# Side-chain replacements in a minibinder for a Fusarium RanBP2-type domain-containing protein

The target is a RanBP2-type domain-containing protein from Fusarium, possibly a single domain of it.

Target sequence: MPQKTTEPRDDHILWECKRLKDATSTTCCGKFNGMRDEKCGWCKTNRDVGSMAVDRTRKTIGKLVEKNADGLDVWKYDDDAPSTKL

Starting binder sequence: SLRRRFRRLRRRWRRVMRRVRRQIRRRSKRAVLKMLKKEYSIIMPQMQYINNQLEQQLQQQPSQQLQQLYDMVNNVTFDIQLDYHFYKMLLQ

Predicted structure:
């Protein structure tokens, strides 16, 4: 069962900005950012719900599902995303 | 040209990574990290500029040639970001 957490996994290296380019657009920013960056360096918008968690292989391993009462990002990782013991 | 600037930046980053990998075991981690942060701060804004320019050109005049360059720039930008954040974490 996938668990929500405020503590990013070790393999969660980057986040992908999914901010829509326009109010009516289906096209998103799609740019990657470091986990310590809380604002997208490309479109300049704050990291928000819907951002994707990305690992070292450019694989999506989860998503930002909510911000809690303290403003912390809450991530939910896919059950099938490997913890990779390769 | 944008292609030439991209190739120079890619080559410069490759040199940075060779230095980091060579020096990671022998030099001060702080000194290697300082060099890594400096080079990233020089290279990444220029990669972002190239990316933005290619997006703009593709919007105005799409072509297979421009799309291939754009995809390559995006892939290399991702690799640079991955290298940077991985080694930054390793060197702390």

All structures and outcomes here are computed predictions, with no binding measurements behind them.

## Candidate 1: Lys37Glu + His85Glu

The binder with Lys37Glu + His85Glu is predicted to bind more avidly than the starting design. It becomes the baseline, on which candidates are built until one improves on it.

On helix 3, His85 rests against target Leu14 and Gly34. Glu85 keeps only the Gly34 contact and lies near the target's similarly charged Asp37. Binder position 37, on helix 2, makes no consistent contact either way, so the contacts leave the gain unexplained.

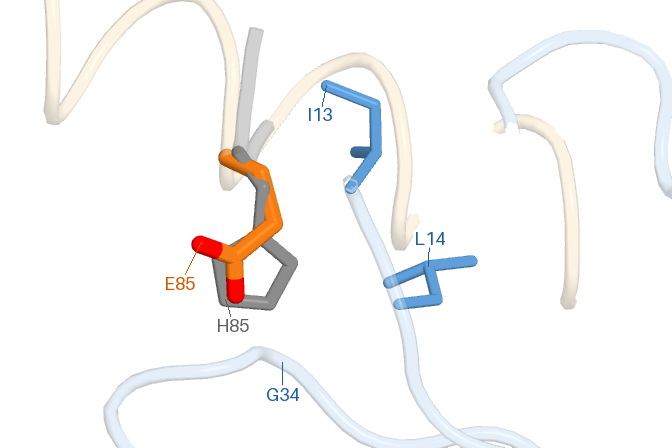
His85Glu is shown with the old side chain in gray, the new one in orange, and target Ile13, Leu14 and Gly34 in blue. Here and below, any dashes link polar atoms that lie close in one sampled model; some don't hold up in repeat predictions, and the text doesn't count them.

## Candidate 2: Glu55Lys

The modelled interaction of the Glu55Lys variant loses much of its strength against the baseline. Glu55, on helix 2, forms salt bridges with target Lys21 and Lys31, whereas the variant cannot be placed reliably on the target. Putting a positive charge beside these lysines probably turns attraction into repulsion.

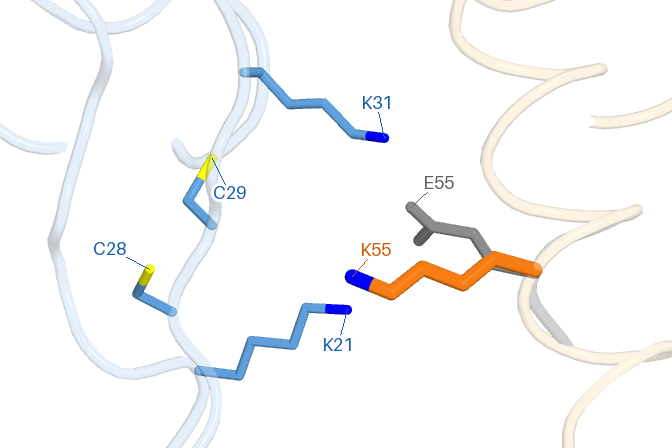
Glu55Lys is overlaid on the baseline pose, near target Lys21 and Lys31.

## Candidate 3: Gln48His

For this binder, Gln48His is expected to hinder binding. Both side chains reach from helix 2 to target Trp42, but only glutamine hydrogen-bonds to the backbone of target Gly41. A flexible amide may fit this spot better than a rigid ring.

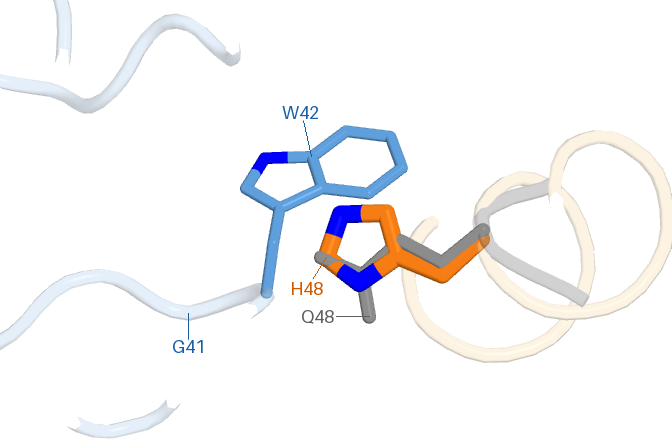
Gln48His appears beside target Gly41 and Trp42.

## Candidate 4: Leu82Val

In terms of predicted binding, Leu82Val is a large improvement over the baseline, and it is carried forward. On helix 3, leucine touches target Leu14 and Arg56, while valine keeps only Arg56. Binder Glu55 also loses its salt bridge to target Lys21.

These losses do not explain the gain. One possibility is that a shorter hydrophobic side chain lets the helix settle more comfortably against the target.

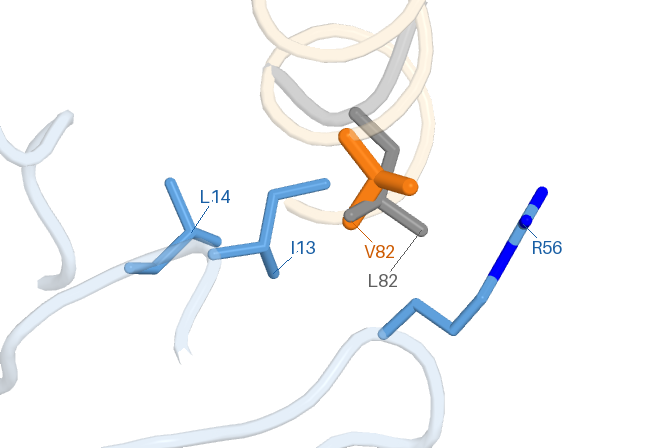
Leu82Val is shown with target Ile13, Leu14 and Arg56.

## Candidate 5: Asn51Glu + Glu55Pro + Glu85Asp

The bottom line on Asn51Glu + Glu55Pro + Glu85Asp is much poorer predicted binding. In the baseline, Asn51 leans on target Trp42, Glu55 pairs with target Lys31, and Glu85 now pairs with target Arg36. The variant has no dependable bound arrangement. Proline is a plausible culprit, since it removes a charge and tends to disrupt helices, but its effect is not isolated.

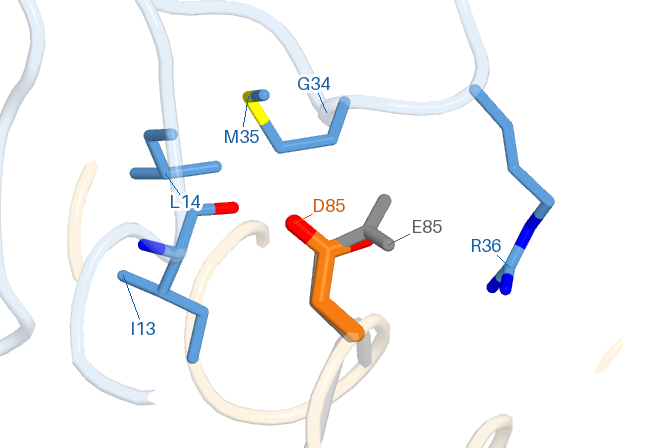
Glu85Asp is superimposed on the baseline pose, near target Ile13, Gly34 and Arg36.

## Candidate 6: Gln48Tyr + Asn51Asp + Asn52Gln

The binder with Gln48Tyr + Asn51Asp + Asn52Gln is expected to bind less avidly than the baseline. Along helix 2, Tyr48 stays against target Trp42 but lacks the hydrogen bond to target Gly41, and Gln52 loses a faint Trp42 contact. Asp51, meanwhile, gains a salt bridge to target Lys31. A combined result like this does not show that every replacement is harmful.

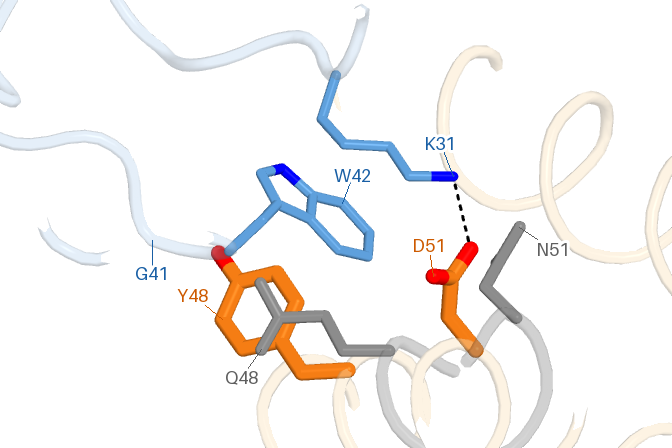
Asn51Asp and Gln48Tyr appear with target Lys31, Gly41 and Trp42.

## Candidate 7: Arg5Leu + Gln48Tyr + Gln81Met

The computed interaction of the Arg5Leu + Gln48Tyr + Gln81Met variant loses a great deal of strength against the baseline. Position 5, on helix 1, has no regular target partner, and Tyr48 again forfeits the bond to target Gly41.

On helix 3, Met81 preserves contact with target Leu14 and Phe32 and adds Trp42, but it cannot reproduce glutamine's hydrogen bond to the Phe32 backbone. Either missing bond could contribute.

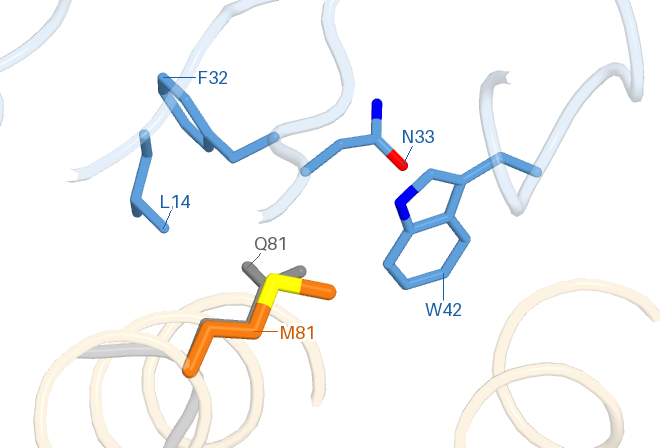
Gln81Met is shown among target Leu14, Phe32, Asn33 and Trp42.

## Candidate 8: Phe78Asp + Gln81Glu + Val82Leu

For this binder, Phe78Asp + Gln81Glu + Val82Leu is predicted to hinder binding severely. Phe78, on helix 3, covers a target patch that includes Leu14, Phe32, Val54 and Arg58. Asp78 trades much of that coverage for salt bridges to target Lys31 and Arg58, and the binder shifts position.

Glu81 ends up near the negative charge of target Asp37, while Leu82 undoes an earlier gain. Each replacement could carry part of the cost.

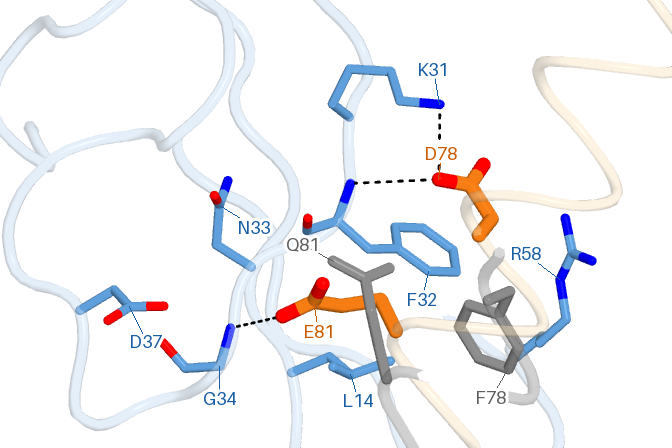
Phe78Asp and Gln81Glu appear with target Leu14, Lys31, Phe32, Asp37 and Arg58.

## Candidate 9: Glu85Asn

In terms of modelled binding, Glu85Asn is neither a clear gain nor a clear loss, so the baseline keeps Glu85. Asparagine still touches target Ile13 but gives up the Gly34 contact and the salt bridge to Arg36. That bridge appears dispensable, although a new hydrogen bond from binder Gln92 to the same arginine may compensate.

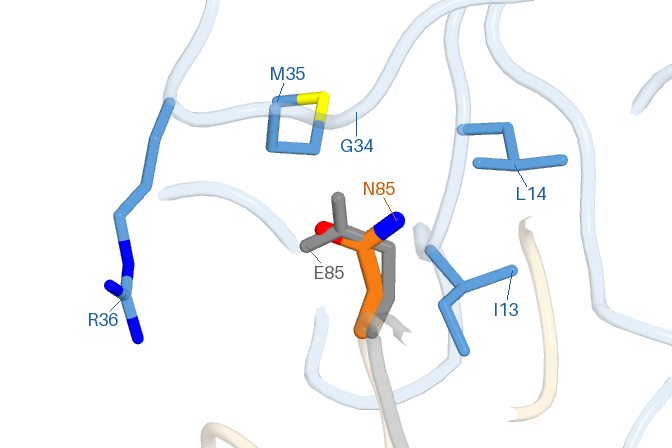
Glu85Asn is shown near target Ile13, Gly34 and Arg36.

## Candidate 10: Gln48Tyr + Asn51His + Phe86Trp

The bottom line on Gln48Tyr + Asn51His + Phe86Trp is far poorer computed binding. Tyr48 again lacks the bond to target Gly41, His51 leaves target Trp42, and Trp86 only grazes target Arg56. Binder Glu55 and Tyr70 lose their links to target Lys31, as does Asn75 to target Arg58. The added rings on helix 2 may be too bulky for this polar network.

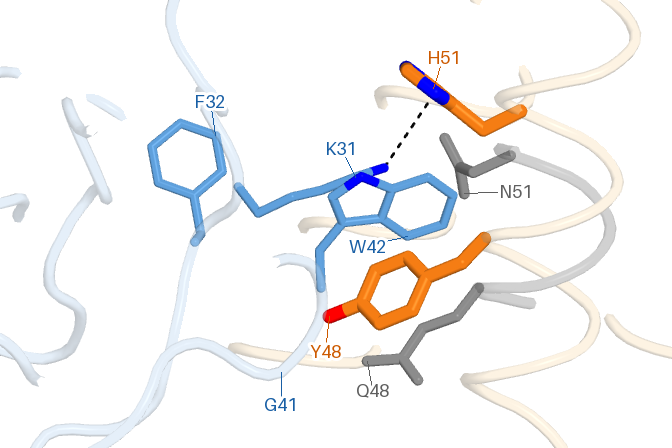
Gln48Tyr and Asn51His appear beside target Lys31, Phe32, Gly41 and Trp42.

## Candidate 11: Asn51Asp + Lys88Glu + Met89Arg

The binder with Asn51Asp + Lys88Glu + Met89Arg is predicted to bind more avidly than the baseline, and all three replacements are kept. Asp51 adds a salt bridge to target Lys31 while staying against Trp42, and binder Glu55 switches to target Lys21.

Near the end of helix 3, Lys88 sits by the similarly charged target Arg36, whereas Glu88 forms a salt bridge with it, taking over from binder Glu85. Arg89 replaces an unengaged methionine, touching target Ile13 and hydrogen-bonding to the backbone of target Asp10 and His12. Each change makes chemical sense, but none can be credited alone.

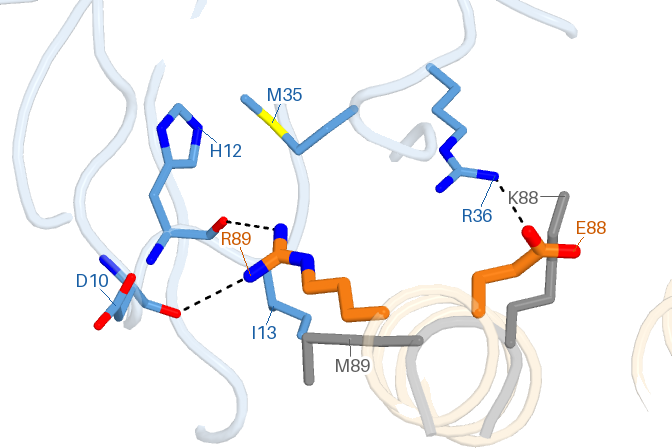
Met89Arg and Lys88Glu are shown with target Asp10, His12, Ile13 and Arg36.

## Candidate 12: Gln48Gly + Val82Lys

The modelled interaction of the Gln48Gly + Val82Lys variant weakens sharply against the baseline. Gln48, now without its bond to target Gly41, still lies against target Trp42, which glycine scarcely reaches. Lys82 touches target Ile13 and Arg56 as valine does, but brings a positive charge to that arginine. Lost packing, a less stable helix and repulsion are all possible causes.

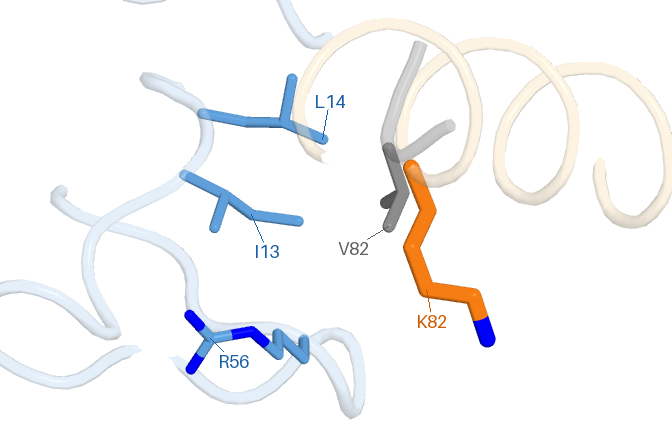
Val82Lys appears next to target Ile13, Leu14 and Arg56.

## Candidate 13: Glu55Leu + Gln81Trp + Glu85Tyr

For this binder, Glu55Leu + Gln81Trp + Glu85Tyr is expected to hinder binding greatly. Leu55 cannot form the salt bridge to target Lys21, and Trp81 loses the backbone bond to target Phe32. Tyr85 adds a bond to the backbone of target Arg36, but binder Phe78 parts from target Phe32 and Val54. The larger side chains may keep helix 3 from seating closely.

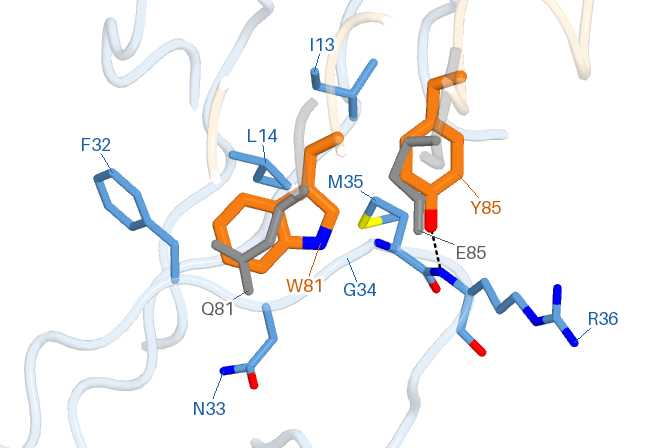
Glu85Tyr and Gln81Trp are shown with target Ile13, Leu14 and Phe32 through Arg36.

## Candidate 14: Asn74Glu + Phe78Asp + Glu88Ile

In terms of predicted binding, Asn74Glu + Phe78Asp + Glu88Ile is a large step backward from the baseline. On helix 3, Glu74 turns a glancing contact with target Lys31 into a salt bridge, while Ile88 loses the bridge to target Arg36. Asp78 no longer reaches target Leu14, Val54 or Arg56. The new charge pair seems insufficient to offset these losses.

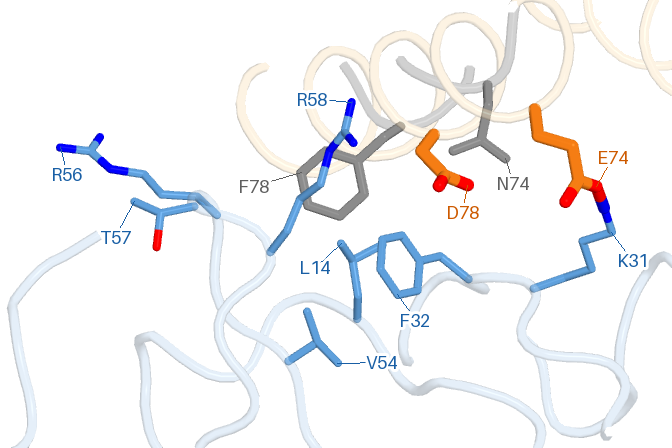
Phe78Asp and Asn74Glu appear with target Leu14, Lys31, Phe32, Val54 and Arg58.

## Candidate 15: Gln81Asp + Glu88Gln + Arg89Met

The bottom line on Gln81Asp + Glu88Gln + Arg89Met is much poorer modelled binding. Asp81 loses glutamine's hold on target Leu14 and Phe32 and sits near the negative charge of target Asp37. Gln88 touches target Arg36 without a salt bridge, and Met89 cannot keep the backbone bonds to target Asp10 and His12. The cost may therefore be spread along helix 3.

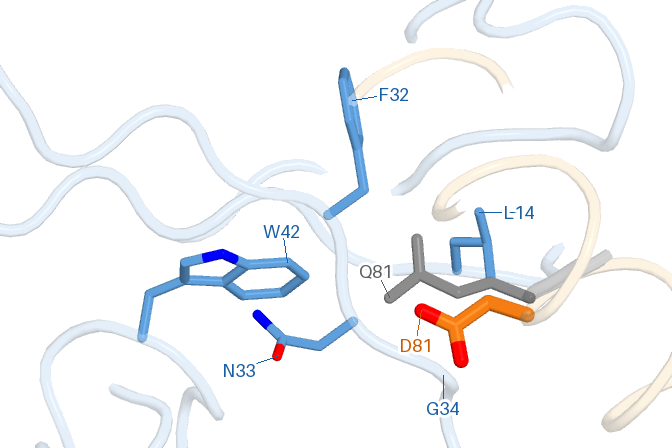
Gln81Asp is shown near target Leu14, Phe32, Asn33 and Gly34.

## Candidate 16: Glu88Met

The binder with Glu88Met is expected to bind about as avidly as the baseline, which retains Glu88. Methionine lies along target Arg36 without forming a salt bridge, and binder Val82 gains contact with target Leu14. This suggests that position 88 can do without a negative charge when a long neutral side chain maintains the contact.

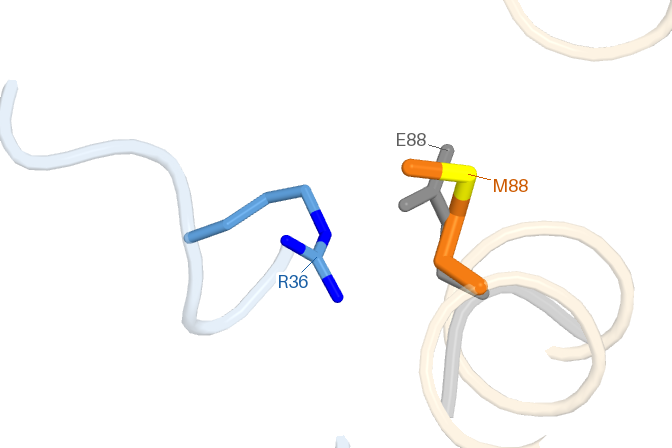
Glu88Met appears beside target Arg36.

## Candidate 17: Glu37Lys + Gln81Phe

The computed interaction of the Glu37Lys + Gln81Phe variant loses strength against the baseline. Restoring Lys37 removes a marginal contact with target Arg36. Phe81 touches more of the target, adding Asn33, Gly34 and Trp42, but cannot hydrogen-bond to the Phe32 backbone. As with methionine and tryptophan, extra bulk may be a poor substitute for that bond, though none of these replacements is tested alone.

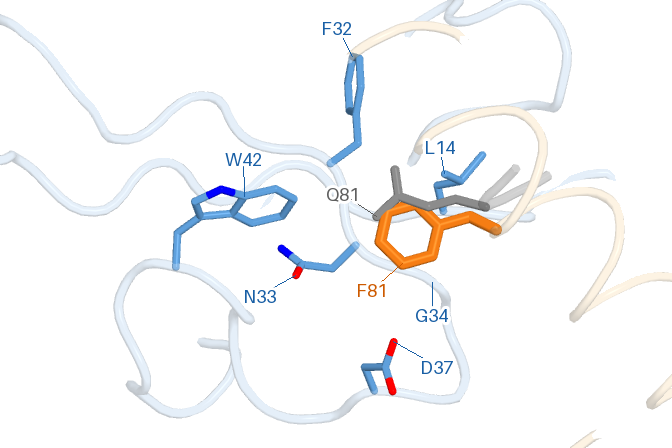
Gln81Phe is shown among target Leu14, Phe32, Asn33, Gly34 and Trp42.

## Candidate 18: Phe78Asp

For this binder, Phe78Asp alone is predicted to hinder binding. Aspartate stays against target Phe32 but loses Leu14, Val54 and Arg56, and binder Gln81 loses its bond to the target backbone. Binder Asp78 and Asp79 both gain salt bridges to target Arg58. The ring's broad nonpolar contact appears to be worth more here than charge pairing.

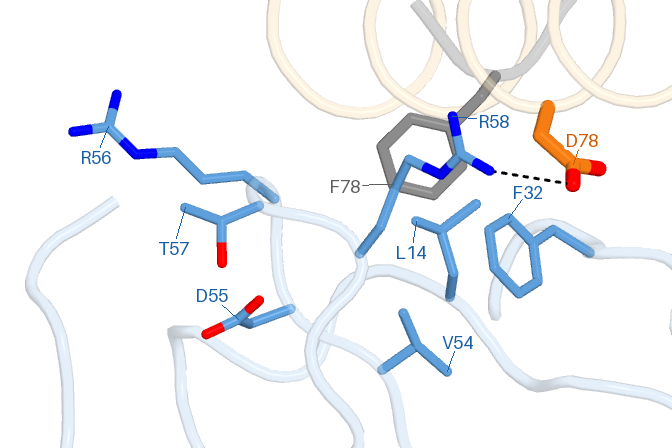
Phe78Asp appears with target Leu14, Phe32, Val54, Arg56 and Arg58.

## Candidate 19: Thr77Lys + Arg89Ile

In terms of expected binding, Thr77Lys + Arg89Ile is a major step backward from the baseline. Thr77, on helix 3, rests on target Trp42, and Arg89 engages target Asp10, His12 and Ile13. Neither new side chain finds a lasting partner, so either loss could account for the decline.

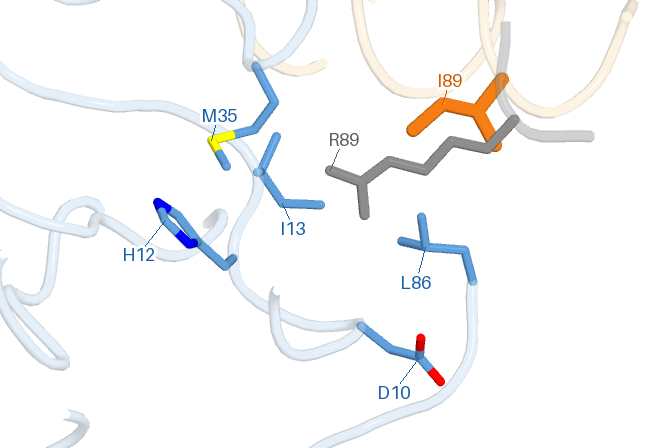
Arg89Ile is shown near target Asp10, His12 and Ile13.

## The resulting design

Candidate 11 is the best design overall, with a confidently modelled interface and much better predicted binding than the start. It carries Lys37Glu + Asn51Asp + Leu82Val + His85Glu + Lys88Glu + Met89Arg.

Final binder sequence: SLRRRFRRLRRRWRRVMRRVRRQIRRRSKRAVLKMLEKEYSIIMPQMQYIDNQLEQQLQQQPSQQLQQLYDMVNNVTFDIQVDYEFYERLLQ

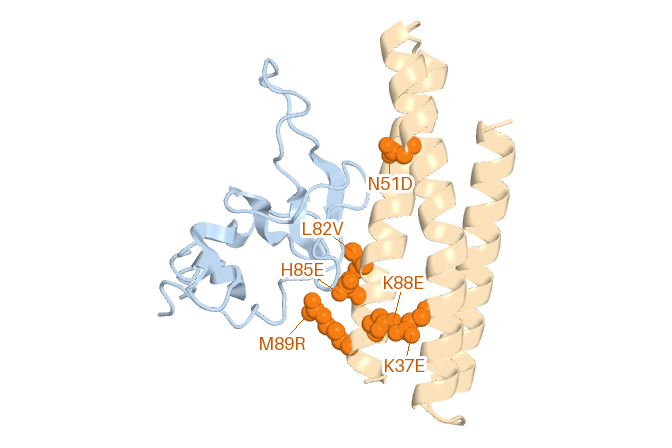
The final complex shows the target in pale blue and the binder in pale orange, with orange spheres marking side chains that differ from the start.

## What this target wants from a binder

The predictions favor an interface centred on binder helix 3. Phenylalanine at 78 covers target Leu14, Phe32 and Val54, and glutamine at 81 combines packing with a hydrogen bond to the target backbone. A compact valine at 82, beside target Ile13 and Arg56, gives the only gain traced to a single replacement.

Around this centre, the favored design meets target Lys31 and Lys21 with acidic residues at 51 and 55, and target Trp42 with Gln48 and Thr77. Binder Tyr70 and Asn75 hydrogen-bond to target Lys31 and Arg58, respectively. Arginine at 89 reaches the target backbone at Asp10 and His12, though its support comes only from combined replacements. There is more freedom at 85, which accepts glutamate or asparagine, and at 88, which accepts glutamate or methionine.

The predictions argue directly against lysine at 55, histidine at 48, aspartate at 78 and leucine at 82. Combined replacements also suggest avoiding tyrosine or glycine at 48, proline at 55, lysine at 77 or 82, and acidic or bulky hydrophobic residues at 81. An added salt bridge is not favored when it costs the central packing.